Designing an antibody Fv against a Pseudomonas GCN5-related N-acetyltransferase

The target, a GCN5-related N-acetyltransferase (residues written without a prefix): MFTHRPLEEKDVPLICELPQNADELFYMFPGATYPLTASQLGQALETRHDSTVIEMDGEVVGFANFSQCKFRGRCSLGNVIIAPKARSRGVGRFMITTMMGIAFDKHEATEMVASCYNHNVPGLLFYPRMGFRPFHIEEKRDKRGERVALIHLRLSGIDAEENMQDTQE

The starting Fv (heavy chain H: and light chain L:, each numbered sequentially): VH: EVQLVQSGAEVKKPGSSVKVSCKASGGRFSRYTISWVRQAPGQGLEWMGGITLILGTTNYAQKFQGRVTITADESTSTAYMELSSLRSEDTAVYYCARGGRYSIYRLDSWGQGTLVTVSS VL: NFMLTQPHSVSESPGKTVTISCTRSSGGNIGDYLYWYQQRPGSAPTTVIYRYNQRASGVPDRFSGSIDSSSNSASLTISGLKTEDEADYYCQSYDESNQVIVFGGGTKLTVL

All structures and outcomes here are computational predictions, not measurements from an assay.

1. The H:S103L/L:Y50Q variant's predicted grip on the target is tighter than before. In CDR-H3, leucine keeps the backbone hydrogen bond to target D105 and trades serine's side-chain bond for packing against helical G101 and I102. Framework L:Q50 gives up the tyrosine's contacts with R72 and E108. Nonpolar burial plausibly explains the gain, though neither mutation is tested alone. This variant becomes the current lead.

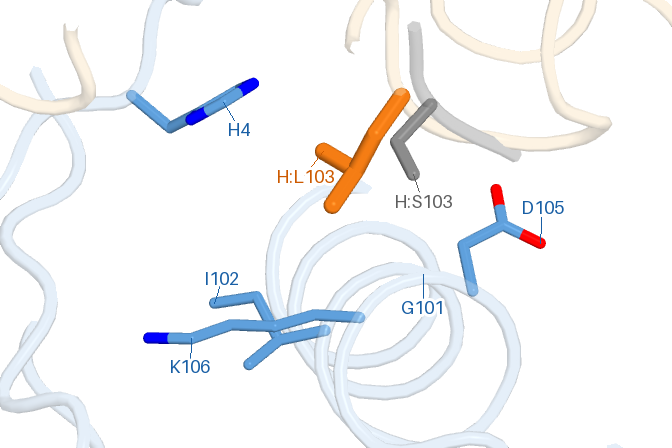
H:S103L near G101, I102 and D105, with the old side chain gray, the new one orange and target residues blue. In every panel, a dashed line is a polar contact in that particular model; the text follows the consensus of the predictions, so the two can differ.

2. Prediction places L:R51K/L:Q54D below the current lead. In CDR-L2, lysine still reaches F71 and the K106 backbone but loses arginine's salt bridge to E108. The shorter L:D54 only grazes R72, where glutamine makes a hydrogen bond. A suitable charge apparently cannot replace suitable geometry, and both mutations are dropped.

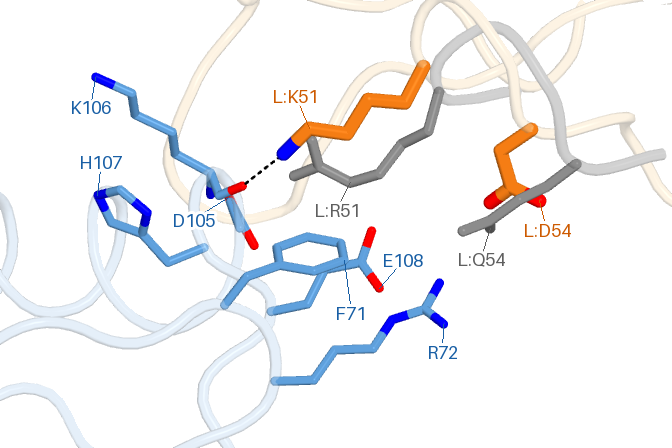
L:R51K/L:Q54D near F71, R72, K106 and E108.

3. Under H:S30Y/H:Y105N, computed affinity moves sharply downward. In CDR-H3, H:Y105 lies against D105 and K106 and bonds to the D105 backbone, whereas asparagine hardly reaches D105. The new CDR-H1 tyrosine merely brushes M164 and Q165. Losing the ring at H:105 is the likelier cause, and the lead stands.

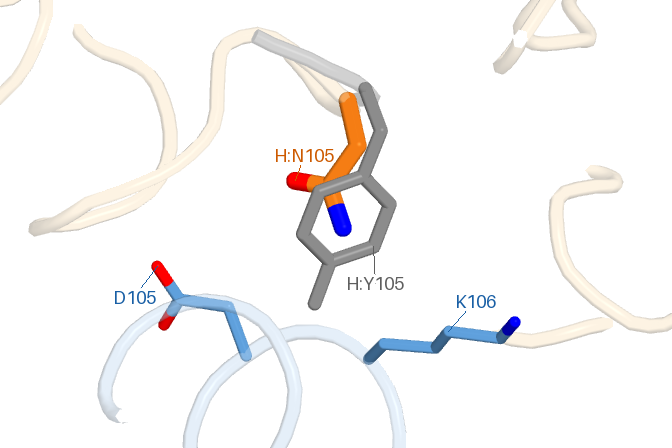
H:Y105N beside D105 and K106.

4. The binder with H:L103I/L:S97G is expected to bind less avidly than the current lead. Isoleucine retains G101 and the backbone bond to D105 but loses I102, perhaps because it branches closer to the backbone. In CDR-L3, either residue at L:97 only skims P6. Neither mutation is kept.

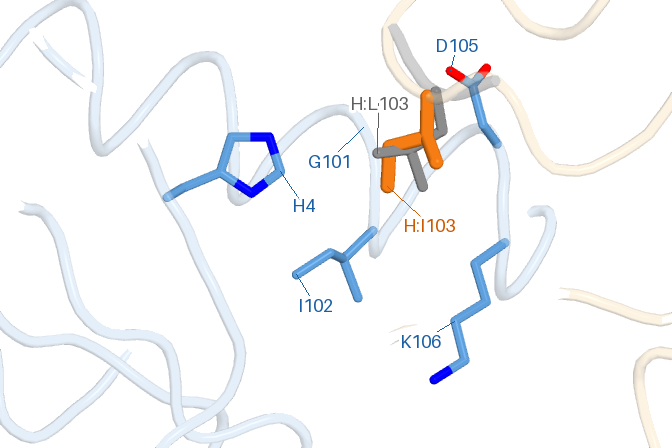
H:L103I beside G101, I102 and D105.

5. The H:L103I/L:S97T variant's modelled grip is far looser, and it is set aside. This time isoleucine keeps leucine's contacts, including I102, and threonine skims P6 as serine does. The contacts do not explain the drop, which cautions against blaming the previous result on I102 alone.

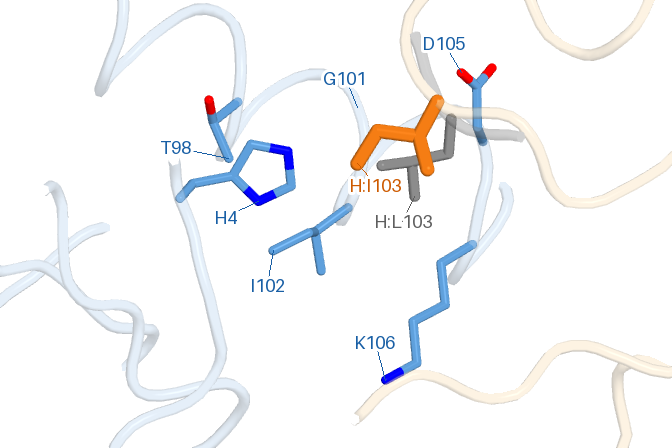
H:L103I near T98, G101, I102 and D105.

6. Prediction puts H:I54K/L:S97T level with the current lead, which stays. In CDR-H2, lysine loses most of isoleucine's packing against T97, while H:R31 picks up E162. Position H:54 seems tolerant. L:S97T carries no evident cost in this pairing, which points suspicion toward H:L103I in trial 5.

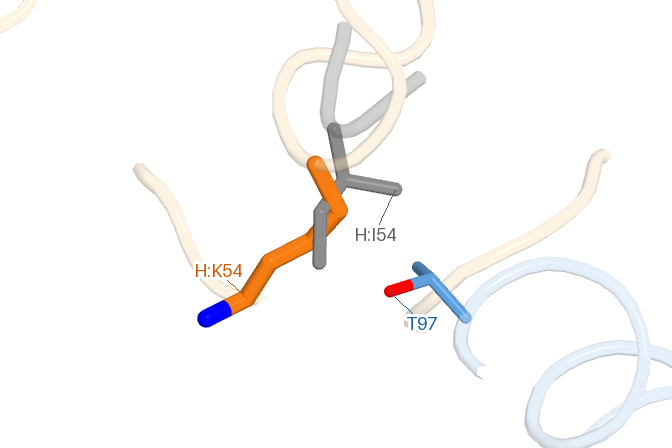
H:I54K beside T97.

7. Under H:L103D/L:Y33F, predicted affinity falls steeply, and no reliable bound arrangement emerges. Aspartate would bring a charge to leucine's nonpolar site on G101 and I102, close to acidic D105. Phenylalanine removes the hydroxyl from the CDR-L1 ring that rests on K106. The aspartate looks more disruptive, but that is an inference. Both are discarded.

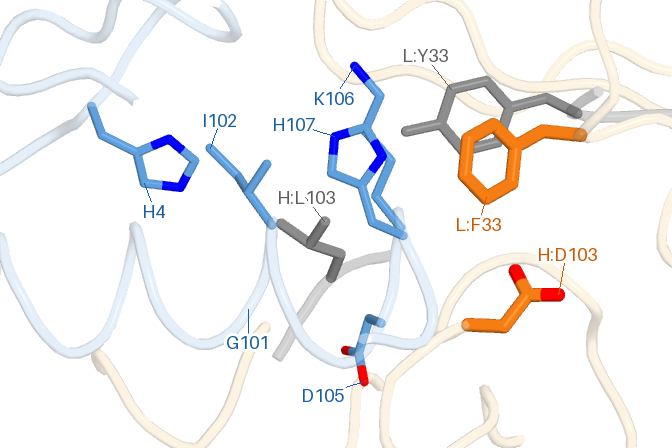
H:L103D/L:Y33F laid onto the earlier design's pose, near G101, I102, D105 and K106.

8. The binder with H:I54Y/L:N98L is predicted to bind more avidly and becomes the current lead. Tyrosine meets T97 as isoleucine does, and L:98 has no lasting contact before or after. Elsewhere, H:L103 gains target H4 and T98, and H:Y105 gains I102, while H:T57 leaves F94, H:R101 loses its E161 salt bridge and L:Q54 its R72 hydrogen bond. The benefit may come indirectly, through a reseating of CDR-H3.

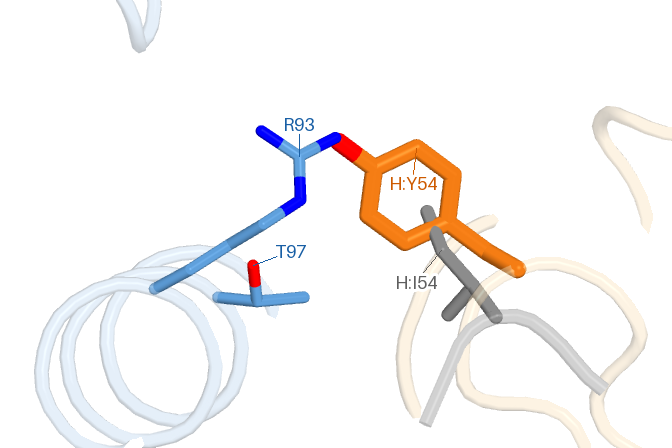
H:I54Y near R93 and T97.

9. The L:Y33Q/L:Q99Y variant's computed grip is far looser, and its placement is uncertain. In the lead, L:Y33 rests on K106, and L:Q99 in CDR-L3 bonds to both backbone and side chain of target H4. Removing the first ring may cost packing, while adding the second may crowd the target strand. Neither is kept.

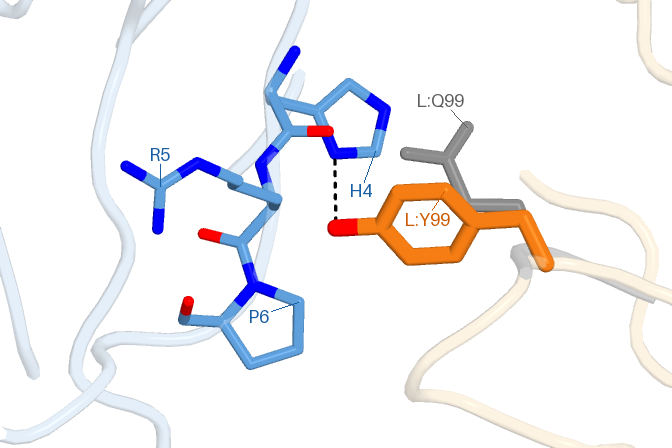
L:Q99Y beside target H4, R5 and P6.

10. Modelling places H:L103N/L:R51W far below the current lead, with no dependable pose. Asparagine puts a polar amide where leucine packs against target H4, T98 and G101. Bulky tryptophan replaces an arginine that touches F71 and bonds to H107. Either could be responsible, and both are dropped.

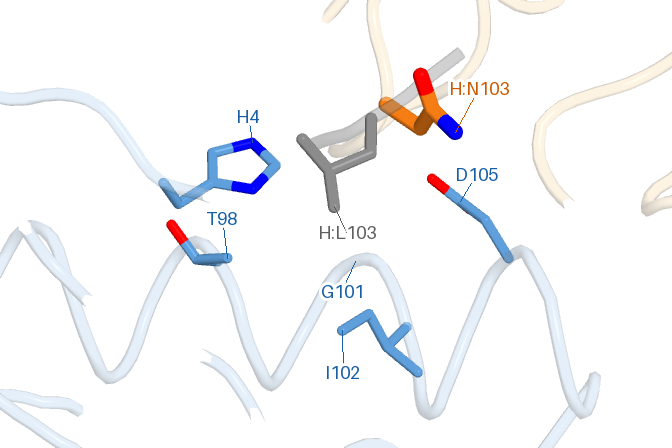
H:L103N among target H4, T98, G101, I102 and D105.

11. Under H:G100L/H:Y105W, expected affinity moves far downward, and the complex cannot be modelled with confidence. H:G100 sits just within reach of D105, so leucine may crowd the site or alter the loop's shape. Tryptophan may be too large for tyrosine's place against I102, D105 and K106. The lead is unchanged.

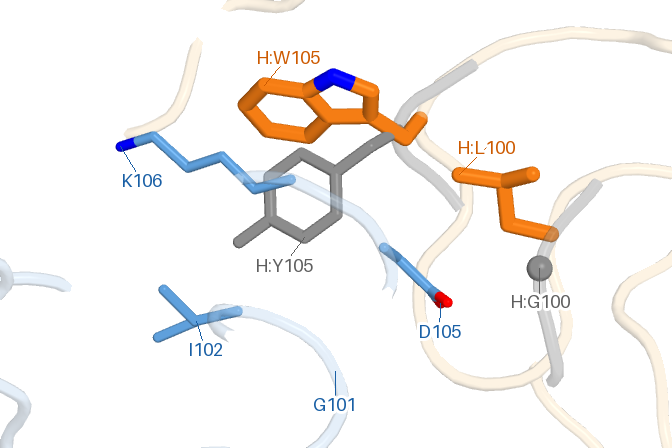
H:G100L/H:Y105W near I102, D105 and K106.

12. The binder with H:L53R/L:Q99N is expected to bind more avidly and becomes the current lead. Position H:53 in CDR-H2 has no stable contact either way, and the shorter L:N99 keeps only the bond to the backbone of target H4. H:T57 regains F94, H:R101 regains its E161 salt bridge, and L:E96 packs against K106. Against this, H:Y54 leaves T97, H:R101 loses its bond to the A160 backbone, and H:Y102 loses packing with D105. These mixed shifts single out no cause.

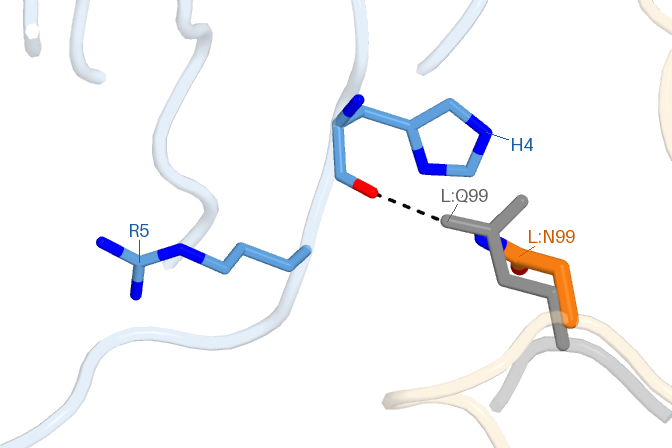
L:Q99N beside target H4 and R5.

13. The H:Y105N/L:N99H variant's predicted grip is far looser, with no trustworthy pose. Asparagine again removes the ring lying on D105 and K106, and histidine may disturb the bond to the backbone of target H4. The parallel with trial 3 implicates H:Y105N without isolating it. Both mutations are discarded.

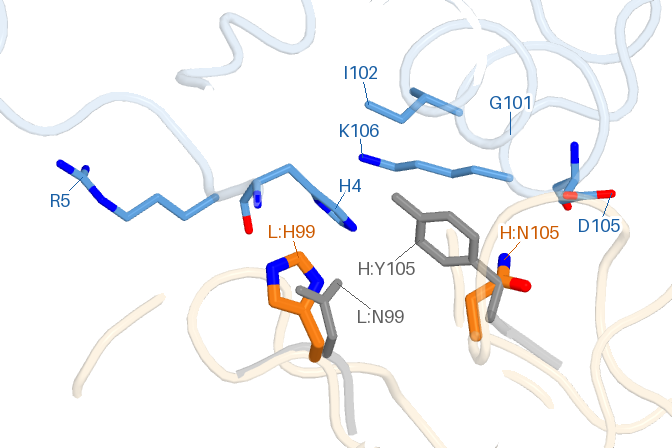
H:Y105N/L:N99H laid onto the earlier design's pose, near target H4, D105 and K106.

14. Prediction puts H:R28D/H:F29V level with the current lead, which stays. In CDR-H1, H:R28 only grazes D166, and aspartate makes no lasting contact. Neither residue at H:29 engages the target. This edge of the interface seems to tolerate even a charge reversal.

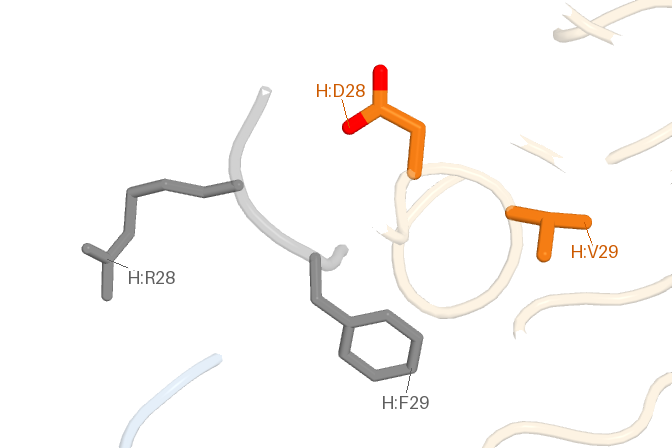
H:R28D/H:F29V with the old binder laid onto the new pose and no target residue close enough to draw.

15. Under H:F29H/L:E96A, computed affinity moves downward. Alanine in CDR-L3 keeps P6 and removes a like charge near D50, but loses glutamate's packing and salt bridge with K106. H:29 remains off the target. New contacts from H:R28 and H:Y32 to E161 do not rescue the variant, suggesting that the K106 pairing matters more. The lead stands.

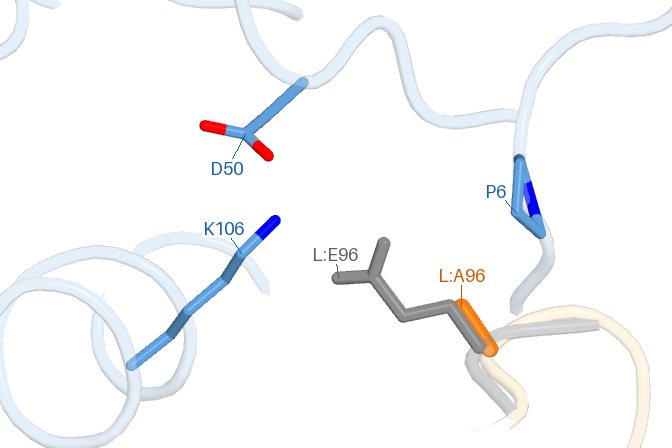
L:E96A near P6, D50 and K106.

16. The binder with H:R101V/H:Y105A is predicted to bind far less avidly and is not kept. Valine preserves the backbone bond to D105 but loses all of arginine's contacts with E161. Alanine reaches neither D105 nor K106. H:L103 also loses target H4 and T98, and L:E96 its K106 packing, so trimming these CDR-H3 side chains may loosen their surroundings too.

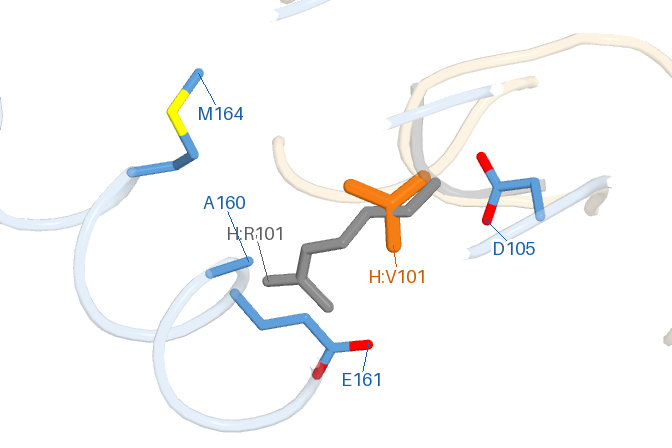
H:R101V near D105, A160, E161 and M164.

The best design is that of trial 12, predicted to bind far better than the start. It carries H:L53R/H:I54Y/H:S103L and L:Y50Q/L:N98L/L:Q99N.

Its sequence: VH: EVQLVQSGAEVKKPGSSVKVSCKASGGRFSRYTISWVRQAPGQGLEWMGGITRYLGTTNYAQKFQGRVTITADESTSTAYMELSSLRSEDTAVYYCARGGRYLIYRLDSWGQGTLVTVSS VL: NFMLTQPHSVSESPGKTVTISCTRSSGGNIGDYLYWYQQRPGSAPTTVIQRYNQRASGVPDRFSGSIDSSSNSASLTISGLKTEDEADYYCQSYDESLNVIVFGGGTKLTVL

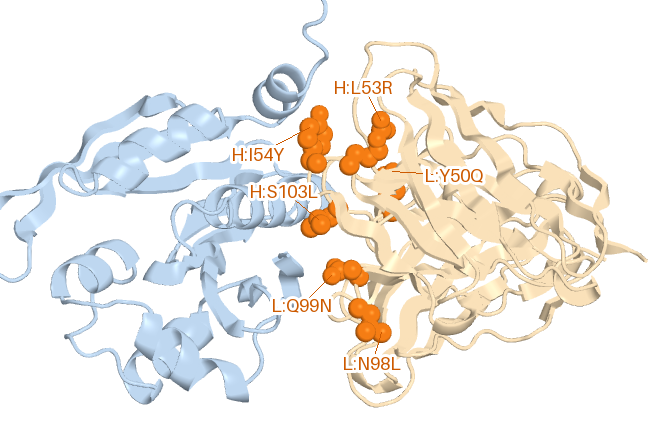
The final complex, with the target pale blue, the binder pale orange and side chains that differ from the start as orange spheres.

The predictions favor a binder that lays CDR-H3 along the target's helical surface from T97 to K106. The backbones of H:R101, H:Y102 and H:L103 bond to D105, and H:R106 bonds to that residue's backbone. Around this anchor, the favored side chains are leucine at H:103 for packing on G101 and I102, tyrosine at H:105 to cover D105 and K106, and arginine at H:101 to pair with E161. H:Y102, H:L55 and H:T57 extend the packing toward F94, though they are never varied.

In the light chain, the predictions favor glutamate at L:96 and tyrosine at L:33 against K106, arginine at L:51 beside F71 and H107, glutamine at L:54 by F71, and an amide at L:99 for the backbone of target H4. Positions H:28, H:29 and H:54 appear more permissive. The predictions disfavor polar, acidic or beta-branched residues at H:103, smaller or larger replacements for H:Y105, added bulk at H:100, rings at L:99 and loss of the K106 salt bridge. Because every trial pairs two mutations, each of these preferences remains an inference.